Target, an Inovirus Gp2 family protein from Alcaligenaceae (possibly a single domain of it): MKSHRYNPEYQAINFNTTLKALEVHPRLFVVRCDLRFPEVETLAQTDSRVITRFFASLKAKIRADLKRKEKAWRRKLSCNLNYVWVREYGDVNRKKHYHILLFLNKDVYHSLGDYLAIAGNLSSMIRQAWLSATNLNHPDFFPLVEFGRTFYLDKNSADIRFQIQGVLVIADYLAKNLTKRYGDGERSIGSSL

Starting design, a 63-residue minibinder: MSEETQKKIDELQKKARKEFEEIKEENKDLLDRGAGFDEPDEFFDQLADLLNKTHEEIKEAKK

Structure prediction before any mutation:
Amino acid sequence: MKSHRYNPEYQAINFNTTLKALEVHPRLFVVRCDLRFPEVETLAQTDSRVITRFFASLKAKIRADLKRKEKAWRRKLSCNLNYVWVREYGDVNRKKHYHILLFLNKDVYHSLGDYLAIAGNLSSMIRQAWLSATNLNHPDFFPLVEFGRTFYLDKNSADIRFQIQGVLVIADYLAKNLTKRYGDGERSIGSSL
Amino acid sequence: MSEETQKKIDELQKKARKEFEEIKEENKDLLDRGAGFDEPDEFFDQLADLLNKTHEEIKEAKK
């Protein structure tokens, strides 16, 4: 892959976010998801703060879920939410959408759960966070959130360097300059850093 | 860790590196062009599957 196709600042964000996530939790569950808008025009579609509201909502949902799990498991739990997001516009429809990598404590979340459920698992929490951020309040909008294949990082494994290389290939590709807009007053990339 | 276990882990890591290069070569045009994201999901899924498979193989070898 040719290095001049990548933005070094974005590559640094991806690398530092990954390392920070592993510093906080030695075993990570990694979720890639895409956040889209409906065909119908919405106020959230033009709102630069929608992505901030998404992460605020997801953090709140995780915090509430940890309280329930602490009672059920009778032990103290933590799950710091680390993430990278990129904004992109479709080539044809020109609609904004977001590509997200989430890094979660594998000891708390090790699967997305049943995709048919509207509540009670990680996938529904992520989808509900997007619906909250976009002010859409019907489960028919759950398909606006699409998930990729999940994977794990383990700081103490013999293959940790290979795992880091793999996640960086994904993150750096998502952050490529070729599909990003600049100068419109809205950020094209962000992270939990 | 035994010499036998370490040798197995080394073999698994070498195998994983080879498969990684094969996945990149299969997707070379997409990765080089960077045009759109219409087909990036299969590449990402292949890589995620390789990461998970390699990790499980290494865990099994250490048992």
């Amino acid at each position: 892959m040719k290095s001049h196709r990548y933005n070094p600042e974005y590559q640094a964000i991806n690398f530092n976010t990954t390392l920070k996530a592993l510093e906080v939790h030695p075993r990570l569950f990694v979720v890639r998801c895409d956040l889209r808008f409906p065909e119908v025009e919405t106020l959230a579609q033009t709102d630069s703060r929608v992505i901030t509201r998404f992460f605020a909502s997801l953090k709140a949902k995780i915090r509430a879920d940890l309280k329930r799990k602490e009672k059920a498991w009778r032990r103290k739990l933590s799950c710091n939410l680390n993430y990278v997001w990129v904004r992109e516009y479709g080539d044809v429809n020109r609609k904004k959408h977001y590509h997200i990598l989430l890094f979660l404590n594998k000891d708390v979340y090790h699967s997305l759960g049943d995709y048919l459920a509207i509540a009670g698992n990680l996938s529904s929490m992520i989808r509900q966070a997007w619906l909250s951020a976009t002010n859409l309040n019907h489960p028919d909008f759950f398909p606006l959130v699409e998930f990729g294949r999940t994977f794990y990082l383990d700081k103490n494994s013999a293959d940790i360097r290979f795992q880091i290389q793999g996640v960086l290939v994904i993150a750096d590709y998502l952050a490529k300059n070729l599909t990003k807009r600049y100068g419109d007053g809205e950020r094209s990339i962000g992270s939990s850093l | 860790m035994s010499e036998e276990t370490q040798k197995k882990i080394d073999e698994l890591q070498k195998k994983a590196r080879k498969e990684f290069e094969e996945i990149k070569e299969e997707n070379k045009d997409l990765l080089d062009r960077g045009a759109g994201f219409d087909e990036p999901d299969e590449f990402f899924d292949q890589l995620a599957d390789l990461l998970n498979k390699t990790h499980e193989e290494i865990k099994e070898a250490k048992k």

The site combines a target helix carrying F162, V169, I170 and Y173 with strands bearing R32 and F151 and loops bearing R149 and D159. The binder lays its second helix across this surface, with the first alongside. All structures and binding outcomes here are computed; none comes from experiment.

Mutations are always in the binder. Each trial is compared with the parent sequence, the best design so far, and its mutations are carried forward only if predicted to be beneficial.

## Trial 1

L31Y, R33K and A48R change a leucine against target Y173, an arginine grazing target R5, and an alanine against target R149 and F151. The set is predicted to be strongly deleterious. No reliable pose emerges, though an arginine at 48 could plausibly crowd and repel target R149.

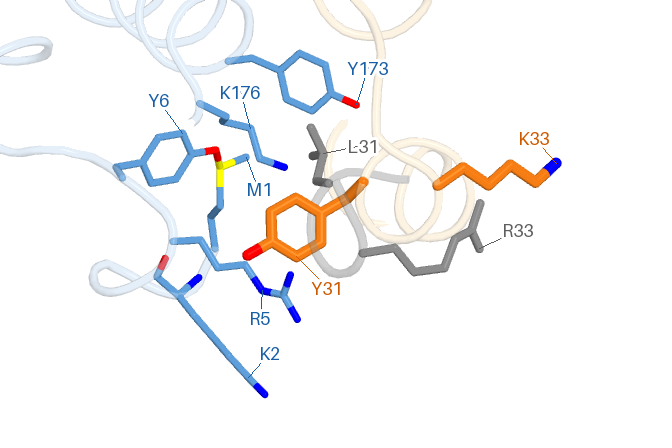
L31Y and R33K overlaid on the parent's pose near target R5, Y173 and K176, with old side chains gray, new ones orange and target residues blue. Dashes in these pictures mark polar contacts in a single prediction; the description keeps to bonds found in a majority of the models.

## Trial 2

Q13L replaces a hydrogen bond donor to the backbone of target A158, while F37G and K62I alter residues without stable target contacts. Together they are predicted to be beneficial, and this becomes the parent sequence. L13 packs against target D159; G37 and I62 still make no lasting contact. The added packing may help, but cannot be credited separately.

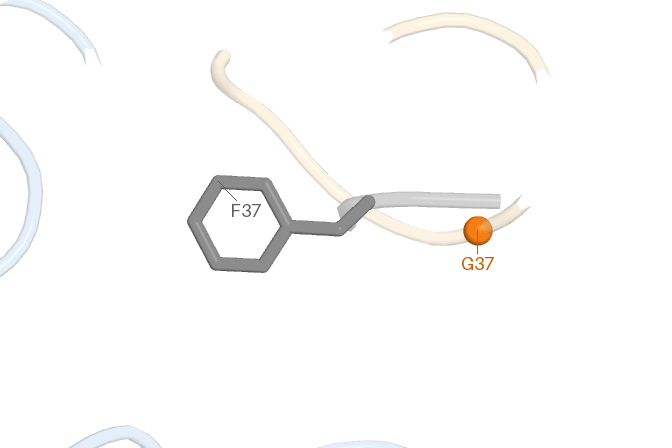
F37G, with the old binder overlaid on the new pose and no target residue close enough to draw.

## Trial 3

D32N changes a residue lacking steady contact, F44G removes a ring set among target R32, I170, Y173 and L174, and T54L alters a neighbor of target F162. The predicted effect is strongly deleterious, with no dependable pose. Glycine probably both empties the pocket and loosens the binder's helix.

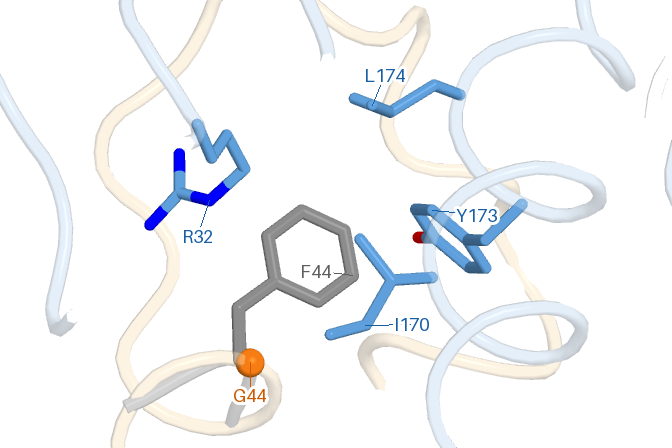
F44G overlaid on the parent's pose, among target R32, I170, Y173 and L174.

## Trial 4

A16G and F20M change residues on target F162, with F20 also reaching V169; L31I changes the leucine on target Y173. This combination is predicted to be neutral. G16 only grazes F162, M20 lies on F162 and Q165, and binder K24 picks up V169. I31 retains both Y173 and the backbone hydrogen bond to target K176. Replacement packing may offset several small losses.

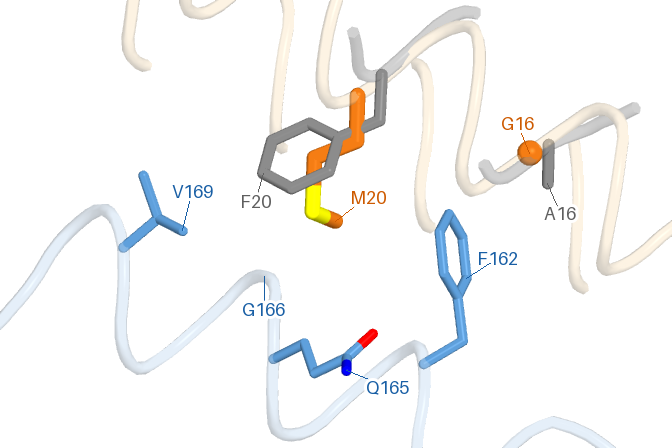
F20M and A16G near target F162, Q165 and V169.

## Trial 5

A16G and L31I return with D41H, which replaces an aspartate paired with target R32 but close to the like-charged target D34. The prediction is again neutral. G16 and I31 behave as before, and H41 hydrogen-bonds to R32. Relief from repulsion may compensate for the lost salt bridge.

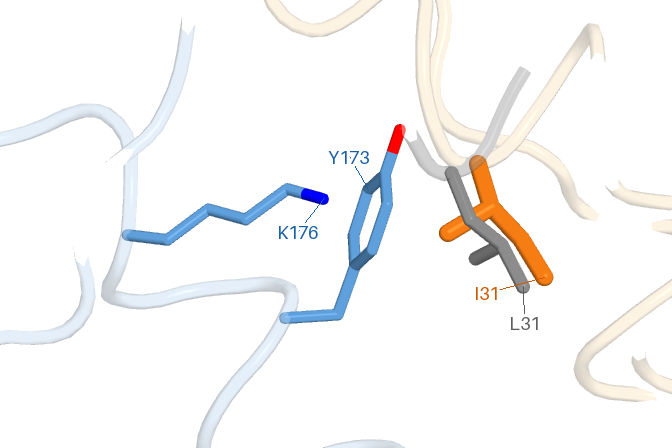
L31I beside target Y173 and K176.

## Trial 6

L47Q alters a leucine on target G166, V169 and I170. D49Y removes a salt bridge to target R149, and N52M replaces an asparagine that touches target F151 and bonds to the T150 backbone. The trio is predicted to be strongly deleterious and cannot be placed confidently. Each mutation sacrifices a chemical match, so any could be responsible.

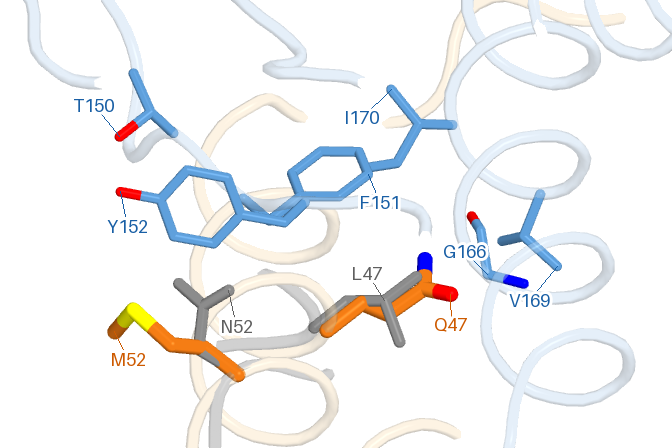
L47Q and N52M overlaid on the parent's pose, near target T150, F151, V169 and I170.

## Trial 7

L13W and G34W put tryptophans where the binder touches target D159 and brushes N177. D45Q neutralizes an aspartate that pairs with target R32 and bonds to the R149 backbone. A strongly deleterious result is predicted, without a trustworthy pose. Added bulk and lost charge are both plausible causes.

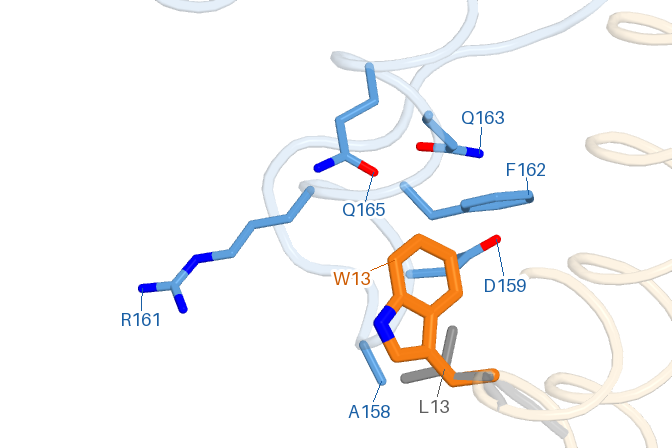
L13W overlaid on the parent's pose, near target A158, D159 and F162.

## Trial 8

R17K changes an arginine contacting target F162 and Q165, D45T replaces the aspartate bridging R32 and R149, and I58H alters a contact with target D159. These are predicted to be strongly deleterious. K17 scarcely reaches F162, and T45 keeps its R149 packing but neither polar link. H58 gains a hydrogen bond to target S157, apparently too little compensation.

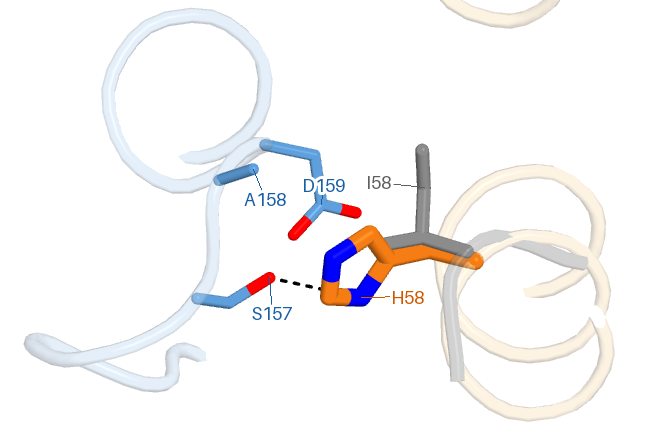
I58H beside target S157, A158 and D159.

## Trial 9

R17Y, L31A and A48Q change residues resting on target F162, Y173 and the R149/F151 pair, respectively. The variant is predicted to be strongly deleterious. Y17 packs on F162 and Q165, and Q48 adds a bond to the target T150 backbone, but A31 leaves Y173 for target H4. Binder D41 and F44 both lose target R32, which now pairs with binder E39. This rearrangement may outweigh the new bond.

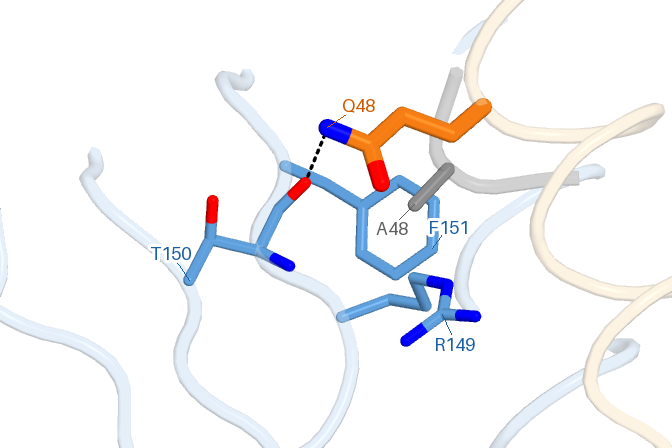
A48Q beside target R149, T150 and F151.

## Trial 10

F20Q replaces the ring on target F162 and V169, while D45R and D49P remove aspartates paired with target R32 and R149. The outcome is predicted to be strongly deleterious, and the pose is unresolved. An arginine facing arginines and a proline within a helix are both likely liabilities.

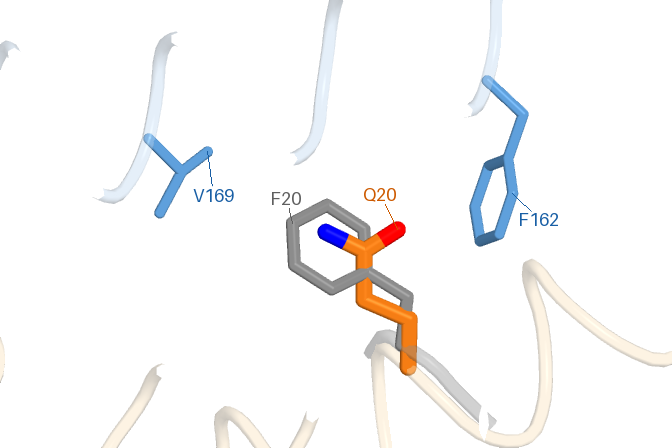
F20Q overlaid on the parent's pose, near target F162 and V169.

## Trial 11

A35F enlarges a loop residue brushing target N177, F44M changes the pocket ring, and N52Y replaces the asparagine at target T150 and F151. Prediction marks the set as strongly deleterious. F35 reaches target E88 and Y173, and M44 keeps all four pocket neighbors. However, Y52 disengages and binder D45 loses both polar links, suggesting that packing does not substitute for this network.

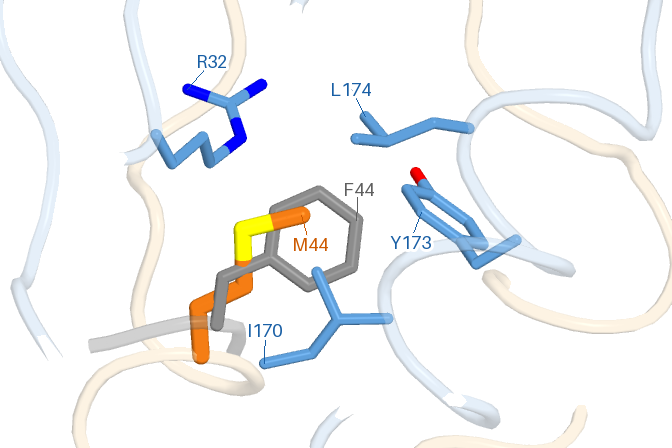
F44M among target R32, I170, Y173 and L174.

## Trial 12

L31F, A35K and D45N change the contact with target Y173, the light touch on N177, and the link to R32 and R149. They are predicted to be strongly deleterious. The binder shifts, F31 moves to target P8 and E9, and neither K35 nor N45 holds a contact. Since asparagine nearly matches aspartate in shape, charge may matter at 45, although F31 could also drive the shift.

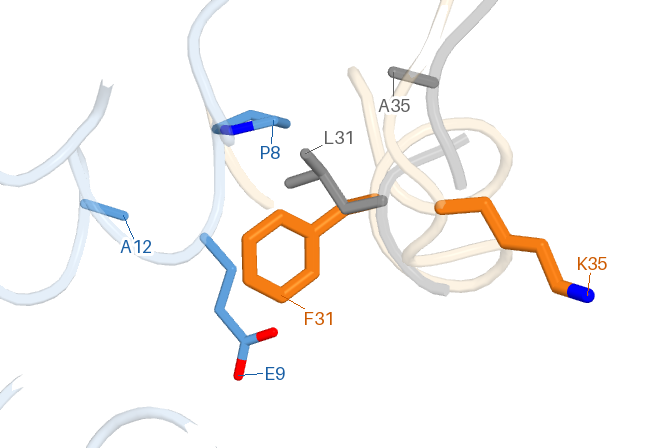
L31F and A35K near target P8, E9 and A12, with the old binder overlaid on the new pose.

## Trial 13

L13F and I58F enlarge two residues on target D159, and F44W enlarges the pocket ring. The predicted result is strongly deleterious. Both phenylalanines keep D159, but W44 loses target Y173 and L174, and binder D41 loses its salt bridge to target R32. Tryptophan may be too large to seat properly.

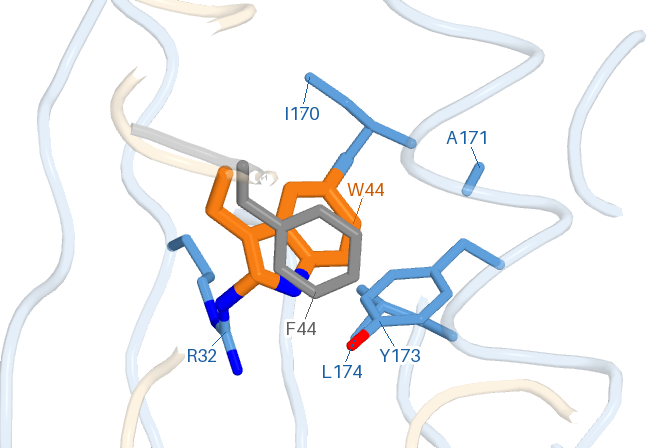
F44W with target R32, I170, Y173 and L174.

## Trial 14

G36S changes a loop glycine without steady contact, P40A a proline on target Y173, and F43Y a ring on target V169. The set is predicted to be beneficial and becomes the parent sequence. S36 lightly touches target E88, Y173, K176 and T179, A40 keeps Y173, and Y43 only skims V169. New backbone hydrogen bonds join binder L31 and D32 to target R5, and binder A35 to target K176. The loop region may settle better, though no mutation is tested alone.

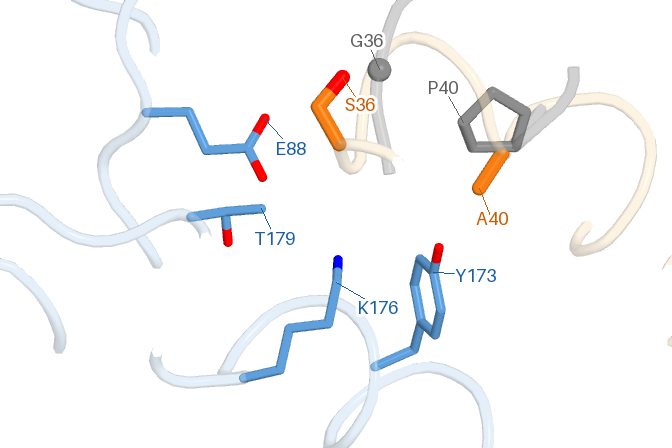
G36S and P40A near target E88, Y173, K176 and T179.

## Trial 15

L30M and L47F change leucines on target Y173 and I170, and D41E lengthens the acid paired with target R32. This is predicted to be deleterious. E41 keeps the salt bridge and stays near target D34, M30 loses contact, and F47 trades I170 for V169. The backbone bonds to target R5 also disappear, so poorer packing may be unsettling the first helix.

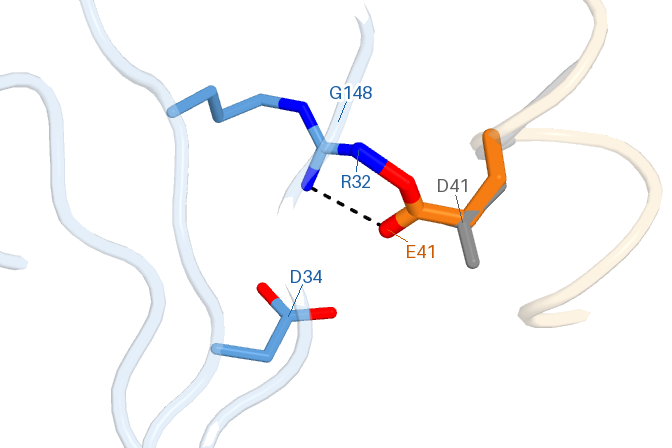
D41E beside target R32, D34 and G148.

## Trial 16

L51F enlarges a leucine enclosed by target F151, F162, Q163 and G166. T54S trims a contact with F162, and H55N replaces a histidine bonded to target D159 and Q163. The combination is predicted to be strongly deleterious, leaving no credible pose. Crowding at 51 or lost reach at 55 could explain it.

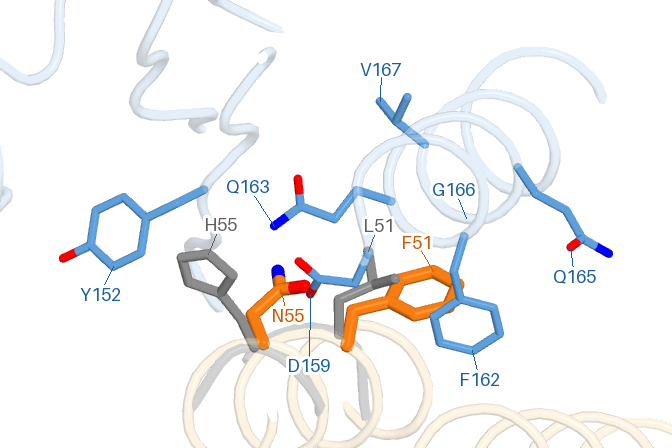
L51F and H55N overlaid on the parent's pose, near target D159, F162, Q163 and G166.

## The design and its target

The best design comes from trial 14 and carries Q13L, G36S, F37G, P40A, F43Y and K62I: MSEETQKKIDELLKKARKEFEEIKEENKDLLDRGASGDEADEYFDQLADLLNKTHEEIKEAIK

It is predicted to be far better than the start, with a confidently modelled interface.

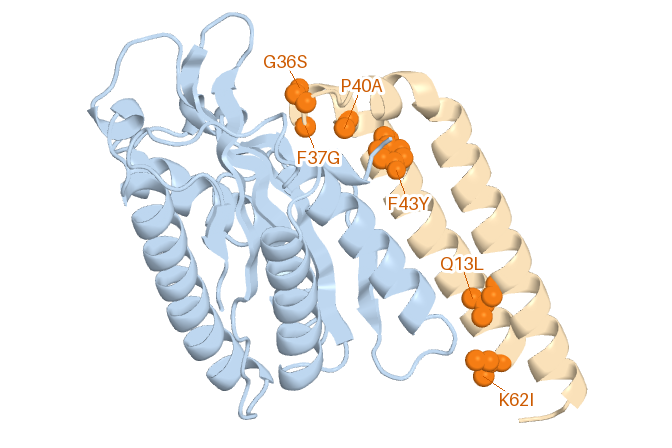
The final complex, with the target pale blue, the binder pale orange and mutated side chains as orange spheres.

Because mutations come in groups, preferences at single positions are inferences. The predictions favor a hydrophobic core of binder F44, L47 and L51 against the target helix from F162 to L174, supported by an aliphatic leucine or isoleucine at 31 on target Y173. Binder positions 16 and 20 appear more forgiving.

Beside this core, they favor binder D45 and D49 facing target R32 and R149, a small residue at 48, N52 on the target T150 backbone, and H55 at target D159. Every variant replacing D45 fares much worse, whereas 41 can accept histidine. Small residues at binder 36, 37 and 40 accompany the gains; in the final model, this region bonds to target E88 and K176, while binder D38 pairs with target R36.

The predictions argue against removing or enlarging the ring at 44, placing aromatics at 31, 47 or 51, adding positive charge opposite the target's arginines, and giving up the polar links at 45 and 52 for extra packing.